# A nanobody against an F420-dependent enzyme

The target was an F420-dependent enzyme from Streptomycetaceae.

Target sequence: MRLPGRVDRPAFRVNRLPGPPATAPAPPAAYASPMADVRNPTPEYLAFWRERHVCTLTTLRPDGTPHVVPVGVTYDPEAGVARVITGKGTRKVANILAAGPEGARVAVCQMHKARWATLEGRAAIRTEPEAVADAVSRYAERYERTPRPNPERIVIEIALDRALGNA

Starting nanobody, numbered sequentially rather than by an antibody scheme: QVQLQESGGGLVQAGGSLRLSCAASGRTAGIYLMGWYRQAPGKERELVATIGISGTTKYADSVRGRFTIARDNAKNTVYLQMNSLNPEDTAVYYCNAKRAGYGSRATDDYWGQGTQVTVSS

In silico complex, binder last:
């Protein structure tokens, strides 16, 4: 609902930024301040990651182009990690393995209406049966379902260093 | 198949404390929630406390502030610390574990055999 007397348009229309209508500034870029500590999120930020939301995972192909796909995510602030369960023969896993021993820079993001959150870090692949079983239990808690058995299942474990969002 | 082994029940005076333990074994993959229910004579079984694998807790209003649930994921064990006990806490306490159904919304429930807690005045 627009207030009376306001001249409108979305503040974020980049290709239509007003010429200086007498000095009006460009629409502001989307703002997100990093959270101070991925191990100590606010209760509201953590609650958002407990709600059932499909997330995206962004990885980089070897040529530096982005690969973005839907994933389930579980956020573990005690360990400072996020986890994604997936099959080992997927592009997201190939992208992570290609980054070498320092791990791949990745991001996971979720949104619901105007709320959004992103966790960033370096990803590595875990294949140990106990790590996979733990990740499956965490997935089942968040999403209220156990995935089909999959002998190719692995865990993308993201050592987190940054939390963003307005939640 | 999940087996739940309970311990720690007994007799205690009002104002006292007890700690219950419940260890899960067997096919534990997919267990996302564990907790305690209780049943007093002539009453229906009621929720006391739950804890998820992520550490998220929930308590019945009647025990909030007096009881604390905790987990040790390495041992697949949950604990219920019960402080400031009163005679109304007297009941058989049952451990429960929930495992999400395979590819479905259904939940499998597993129950322990129960341990008696008796609070005398």
């Amino acid at each position: 609902m627009r207030l009376p007397g306001r001249v409108d348009r979305p503040a974020f229309r980049v290709n239509r930024l007003p010429g200086p209508p007498a000095t009006a500034p460009a629409p502001p870029a989307a703002y997100a301040s990093p959270m101070a500590d991925v191990r100590n999120p606010t209760p509201e930020y953590l609650a958002f990651w407990r709600e059932r939301h499909v997330c995206t995972l962004t990885t980089l192909r070897p040529d530096g182009t982005p690969h973005v796909v839907p994933v389930g995510v579980t956020y573990d602030p005690e360990a400072g990690v996020a986890r994604v369960i997936t099959g080992k023969g997927t592009r997201k896993v190939a992208n992570i393995l290609a980054a070498g021993p320092e791990g791949a820079r990745v991001a996971v993001c979720q949104m619901h209406k105007a709320r959004w959150a992103t966790l960033e870090g370096r990803a590595a692949i875990r294949t140990e049966p106990e790590a996979v079983a733990d990740a499956v239990s965490r997935y089942a808690e968040r999403y209220e379902r156990t995935p089909r058995p999959n002998p190719e299942r692995i865990v993308i474990e993201i050592a987190l260093d940054r939390a963003l969002g307005n939640a | 198949q999940v087996q739940l082994q309970e311990s720690g029940g007994g007799l205690v005076q009002a104002g006292g404390s007890l700690r219950l333990s419940c260890a899960a074994s067997g096919r534990t993959a997919g267990i996302y929630l564990m907790g305690w229910y209780r049943q007093a004579p002539g009453k229906e079984r009621e929720l006391v406390a739950t804890i998820g694998i992520s550490g998220t807790t929930k308590y019945a209003d009647s025990v909030r502030g007096r009881f604390t649930i905790a987990r040790d994921n390495a041992k697949n064990t949950v604990y219920l610390q019960m402080n400031s006990l009163n005679p109304e806490d007297t009941a058989v306490y049952y451990c429960n574990a929930k495992r999400a159904g395979y590819g479905s919304r259904a939940t499998d429930d597993y129950w322990g055999q129960g341990t008696q807690v008796t609070v005398s005045s």

All structures and changes in binding described here were predicted, and none was measured.

## The three loops of the starting nanobody

The first mutant, Y32L in the binder's CDR1, was expected to hurt binding relative to the starting design, which served as the baseline until a mutant improved on it. Y32 had rested against A140 and E141 on a target helix, whereas the leucine version could not be placed reliably on the target. Leucine is hydrophobic, but it probably could not replace the broad face of the ring.

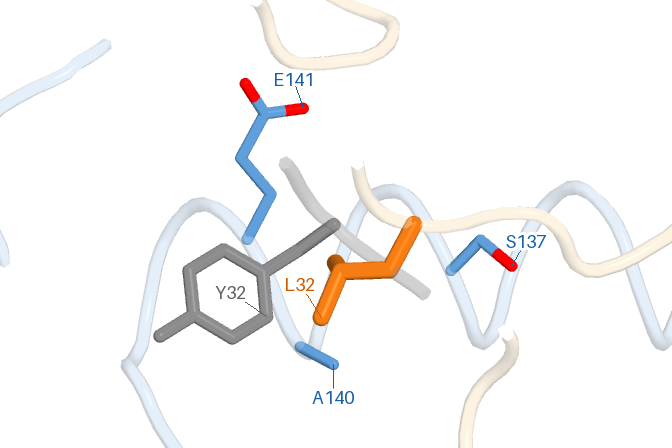
Y32L beside target S137, A140 and E141, with the old side chain in gray, the new one in orange and target residues in blue. These views use one predicted model apiece and draw its polar contacts as dashes; the text goes by what most predictions agree on, which may be fewer bonds.

Y32N, at the same position, was also expected to hurt. Where tyrosine had covered target A140 and E141, the small polar amide gave no dependable binding mode. Since neither a greasy nor a polar replacement served, the size and flatness of tyrosine seemed to matter.

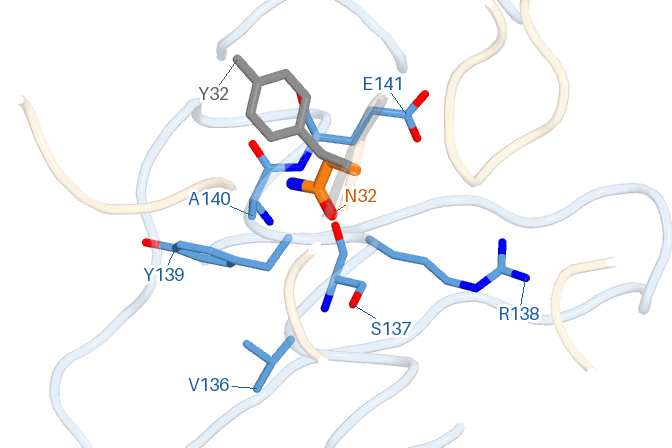
Y32N laid onto the baseline pose, with target residues V136 to E141.

In CDR3, the binder mutation G103K was expected to hurt. G103 had made no lasting contact, yet with lysine the position of the nanobody became uncertain. Lost contacts could not explain this, although the loop may have needed a backbone shape that glycine adopts easily.

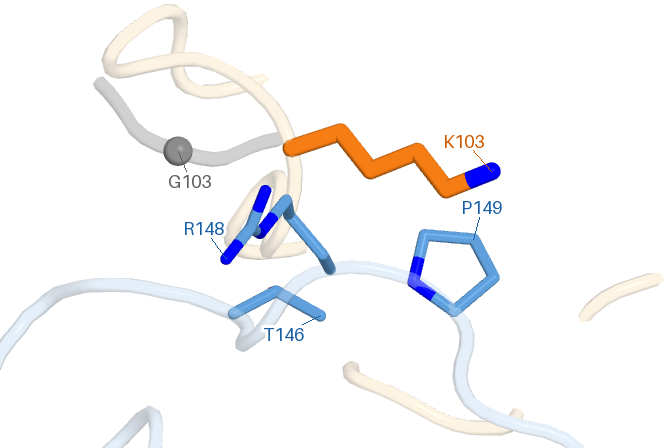
G103K laid onto the baseline pose, with target T146, R148 and P149.

With S54P in the binder's CDR2, the expected effect was to hurt binding. S54 had hydrogen-bonded to target E141 through both backbone and side chain, and the mutant had no convincing fit. Proline has neither a hydroxyl nor a backbone NH to donate to a carboxylate, which plausibly accounted for the loss.

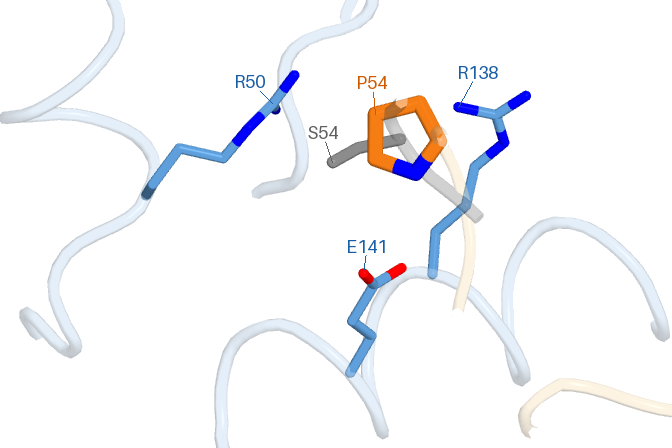
S54P with target R50, R138 and E141.

Back in CDR1, I31Y was expected to hurt, leaving the starting design as the baseline. The binder's I31 had only grazed target S137, but with tyrosine the complex was poorly defined. There may have been too little room for a ring beside the helix.

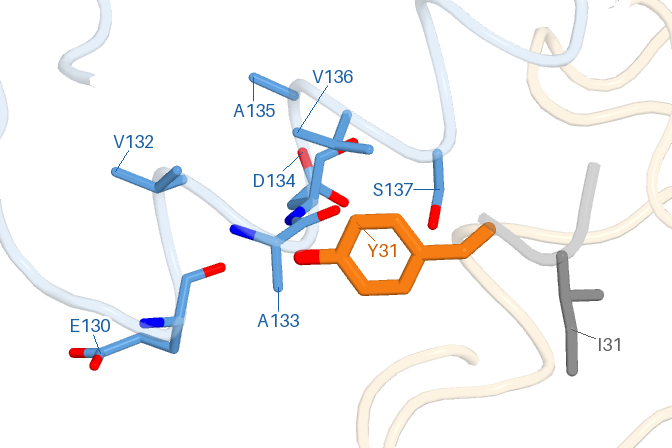
I31Y laid onto the baseline pose, with target E130 and V132 to S137.

## CDR1 and CDR2 along the target helix

T28I, in the binder's CDR1, was expected to help greatly and became part of the baseline. T28 had had no stable partner, whereas I28 made a backbone hydrogen bond to target S137. Elsewhere, binder A29 came to rest on target A133, binder A100 met target E144, and binder G101 formed a backbone-to-backbone hydrogen bond with target T146. Because the new contacts did not involve the isoleucine side chain, it probably acted indirectly, favoring a CDR1 shape that seated the whole nanobody better.

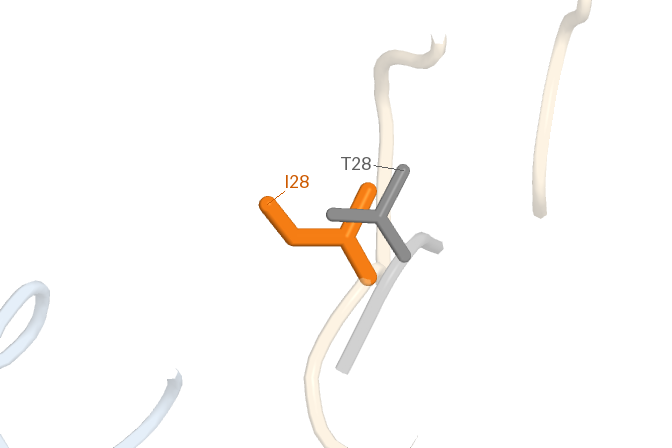
T28I, with no target residue near enough to be drawn.

Against this new baseline, S54T in CDR2 was expected to hurt severely. The binder's serine had kept its hydrogen bonds to target E141, but the threonine mutant found no reliable placement. Threonine retains the hydroxyl, so its extra methyl may have crowded the site or turned that hydroxyl away. Together with S54P, this suggested a need for a donor that was also very small.

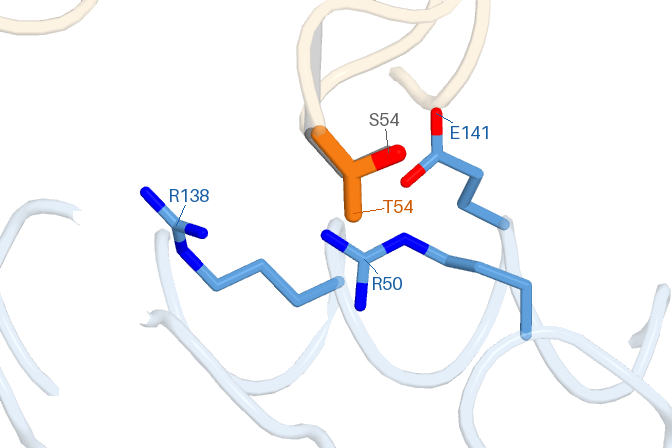
S54T laid onto the baseline pose, with target R50, R138 and E141.

The neighboring binder mutation I53Q was expected to hurt a great deal. I53 had lain against target S137, R138 and E141 and made a backbone hydrogen bond to E141, while glutamine left the docking unresolved. Arginine and glutamate carry their charges on nonpolar stems, which likely suited isoleucine better than a flexible amide.

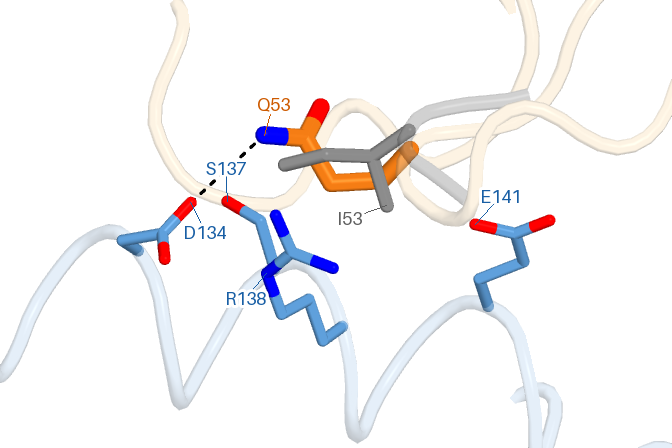
I53Q with target D134, S137, R138 and E141.

Pairing I53Q with T56I, also in the binder's CDR2, was likewise expected to hurt badly. T56 had had no regular contact, and the packing of I53 on the helix again gave way to an uncertain complex. I53Q had been very damaging alone, so this mutant showed only that T56I could not rescue it.

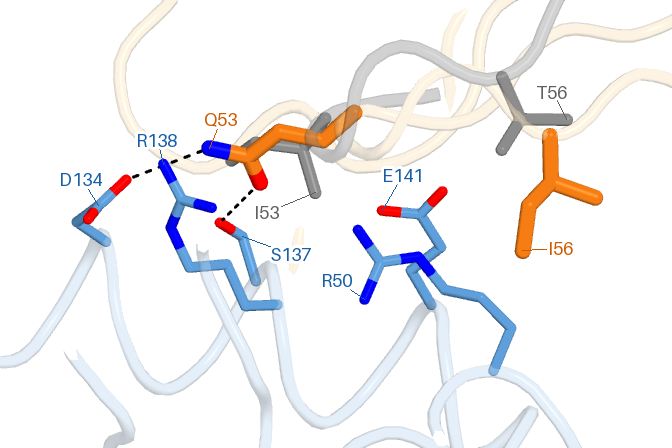
I53Q and T56I with target R50, D134, S137, R138 and E141.

I31R in CDR1 was expected to hurt sharply. In this baseline the binder's I31 made a backbone hydrogen bond to target S137, but with arginine no trustworthy arrangement emerged. Tyrosine and arginine differ chemically yet both are larger than isoleucine, so extra bulk may have disturbed the loop that presented this backbone.

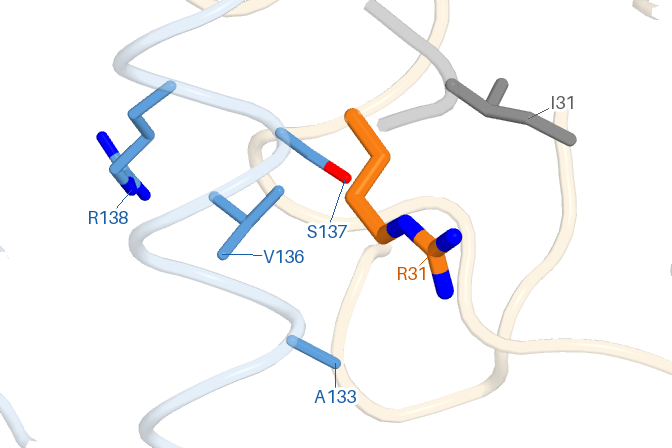
I31R laid onto the baseline pose, with target A133, V136, S137 and R138.

## The edges of the interface

Together, R27Y in CDR1 and T56I in CDR2 were expected to help, and both joined T28I in the baseline. Neither original binder residue had engaged the target consistently. Now Y27 brushed target P149, and I56 leaned on target R50, plausibly using the nonpolar part of the arginine. In CDR3, binder G103 gained a backbone hydrogen bond to target R145, while binder Y102 lost its packing against target T146. The benefit could not be assigned to either mutation alone.

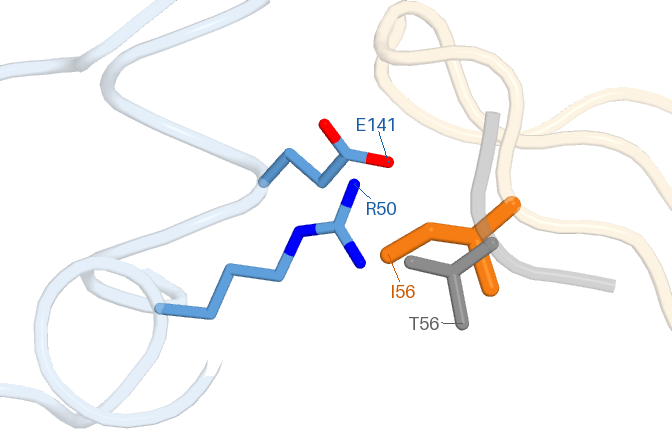
T56I with target R50 and E141.

D108E, in the binder's CDR3, was expected to make little difference and was not kept. Neither acid held a contact with the target. Binder A100 traded its packing on target E144 for A140 and lost its backbone hydrogen bond to target T146, while binder Y102 gained one to target R145. These shifts may have roughly cancelled.

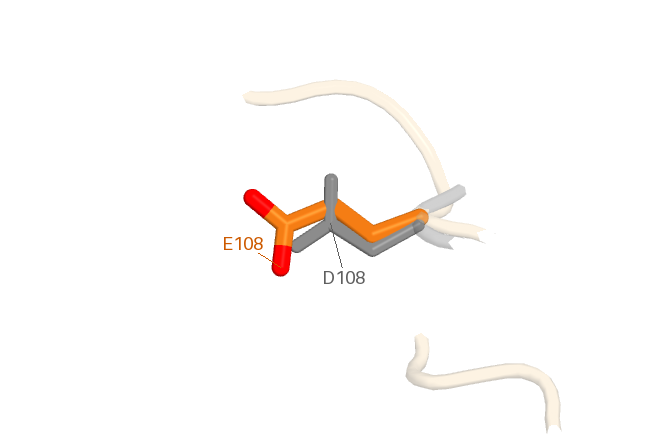
D108E, with no target residue within drawing range.

The binder mutation Y27Q was expected to hurt substantially. The light touch on target P149 disappeared, as did the backbone hydrogen bond from binder I28 to target S137 and the packing of binder Y102 on target R148. The ring therefore seemed to support both CDR1 and CDR3 more than its own slight contact suggested. This compared tyrosine with glutamine, however, and did not isolate the earlier change from arginine.

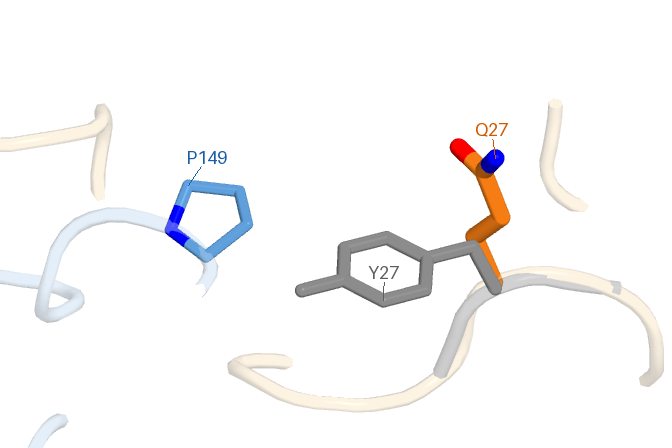
Y27Q with target P149.

## Around the target helix and its adjoining loop

A mutant combining I53D in CDR2 with Y102W in CDR3 was expected to hurt heavily. Binder I53 had packed along the helix and binder Y102 against R148 and P149 in the target loop, but the mutant could not be docked with confidence. Aspartate would put a negative charge near target E141 and, like glutamine, remove nonpolar surface. That made it a plausible cause, although the larger ring of tryptophan was never tested separately.

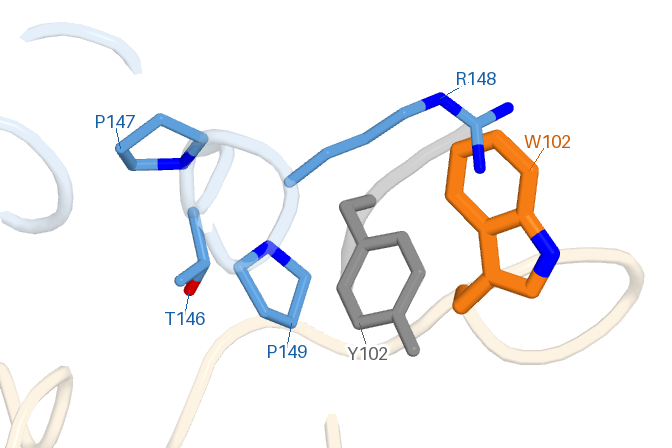
Y102W laid onto the baseline pose, with target T146, P147, R148 and P149.

L33R, in the binder's CDR1, was expected to help and was carried forward. Neither leucine nor arginine made a persistent contact, and the only other change was that binder A100 no longer packed on target E144. The contacts did not explain the gain. A longer-range attraction to acidic target residues such as E141 and E144 was one possibility.

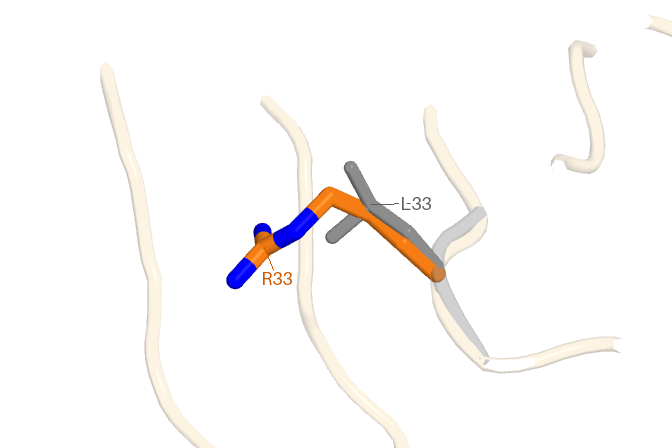
L33R, with no target residue close enough to appear.

Also in CDR1, A29L was expected to hurt greatly. The methyl group of binder A29 had sat against target A133 and V136, and with leucine there was no well-defined complex. The space was probably so shallow that a longer side chain pushed CDR1 away from its hydrogen bonds to target S137.

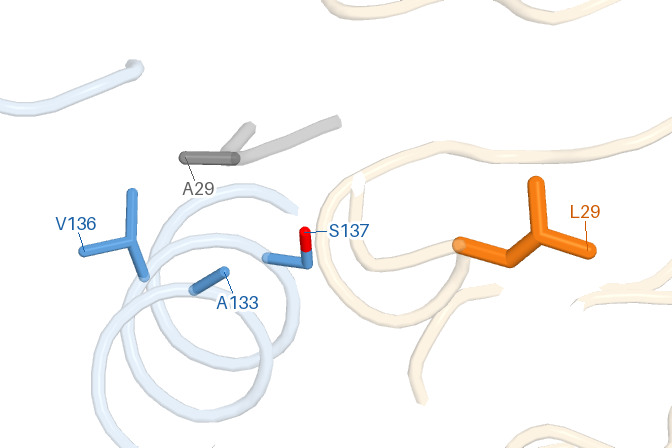
A29L laid onto the baseline pose, with target A133, V136 and S137.

In the binder's CDR3, R99S with G103T was expected to hurt severely. Position 99 only skimmed target T146 before and after. G103 had made a backbone hydrogen bond to target R145, whereas T103 merely brushed R145 and R148. Binder A100 regained its packing on target E144, but binder R105 came close to target R52, bringing like charges together. A need for glycine at 103 would fit both this mutant and G103K, though R99S may have contributed.

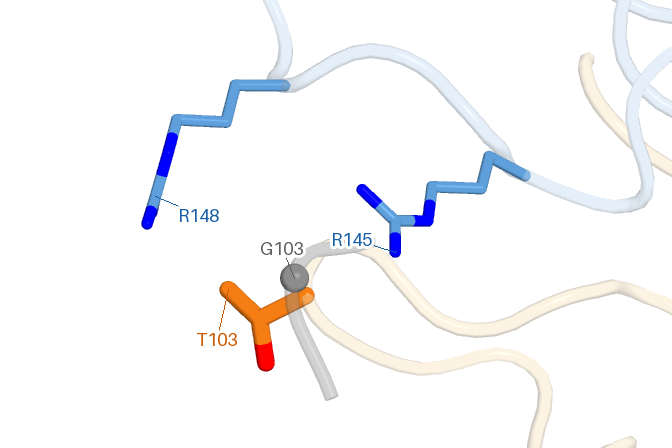
G103T with target R145 and R148.

The reversion I56T in CDR2, combined with A100G in CDR3, was expected to hurt, so the baseline stood. Binder T56 lost the contact that isoleucine had made with target R50. Binder G100 kept the backbone hydrogen bond to target T146 but no longer packed on R145, and the bond from binder G103 to that arginine vanished too. Each mutation removed nonpolar contact, and either or both could have been responsible.

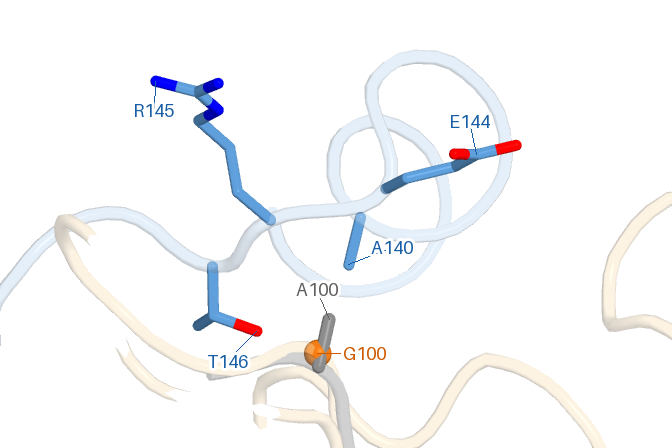
A100G with target A140, E144, R145 and T146.

## The interface as a whole

The best design carried R27Y, T28I, L33R and T56I. Together these mutations were expected to help greatly relative to the start, and the interface was predicted with confidence.

Final sequence: QVQLQESGGGLVQAGGSLRLSCAASGYIAGIYRMGWYRQAPGKERELVATIGISGITKYADSVRGRFTIARDNAKNTVYLQMNSLNPEDTAVYYCNAKRAGYGSRATDDYWGQGTQVTVSS

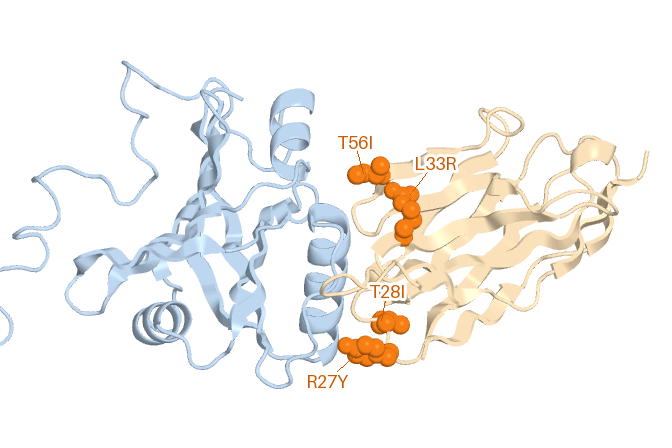
The final complex, with the target in pale blue, the binder in pale orange and the side chains that differ from the start as orange spheres.

The predictions favored a binder that laid its backbone closely against the target's helix and adjoining loop. In CDR1, the backbones of I28, G30 and I31 hydrogen-bonded to target S137. This arrangement went with isoleucine at 28 and 31, a small alanine at 29 against target A133 and V136, and tyrosine at 32 over target A140 and E141. Tyrosine at 27 and arginine at 33 were favored despite little or no direct contact.

In CDR2, the models preferred a nonpolar isoleucine at 53 against target S137, R138 and E141, and a small serine donor at 54 for E141. Isoleucine at 56 added packing on target R50, though its benefit was never isolated. In CDR3, the backbones of A100, G101 and G103 bonded to target T146 or R145, while Y102 covered target R148 and P149.

The changes predicted to be worth avoiding in the binder were extra bulk at 29 or 31, loss of the ring at 27 or 32, a polar residue at 53, proline or even threonine at 54, and replacement of the glycine at 103.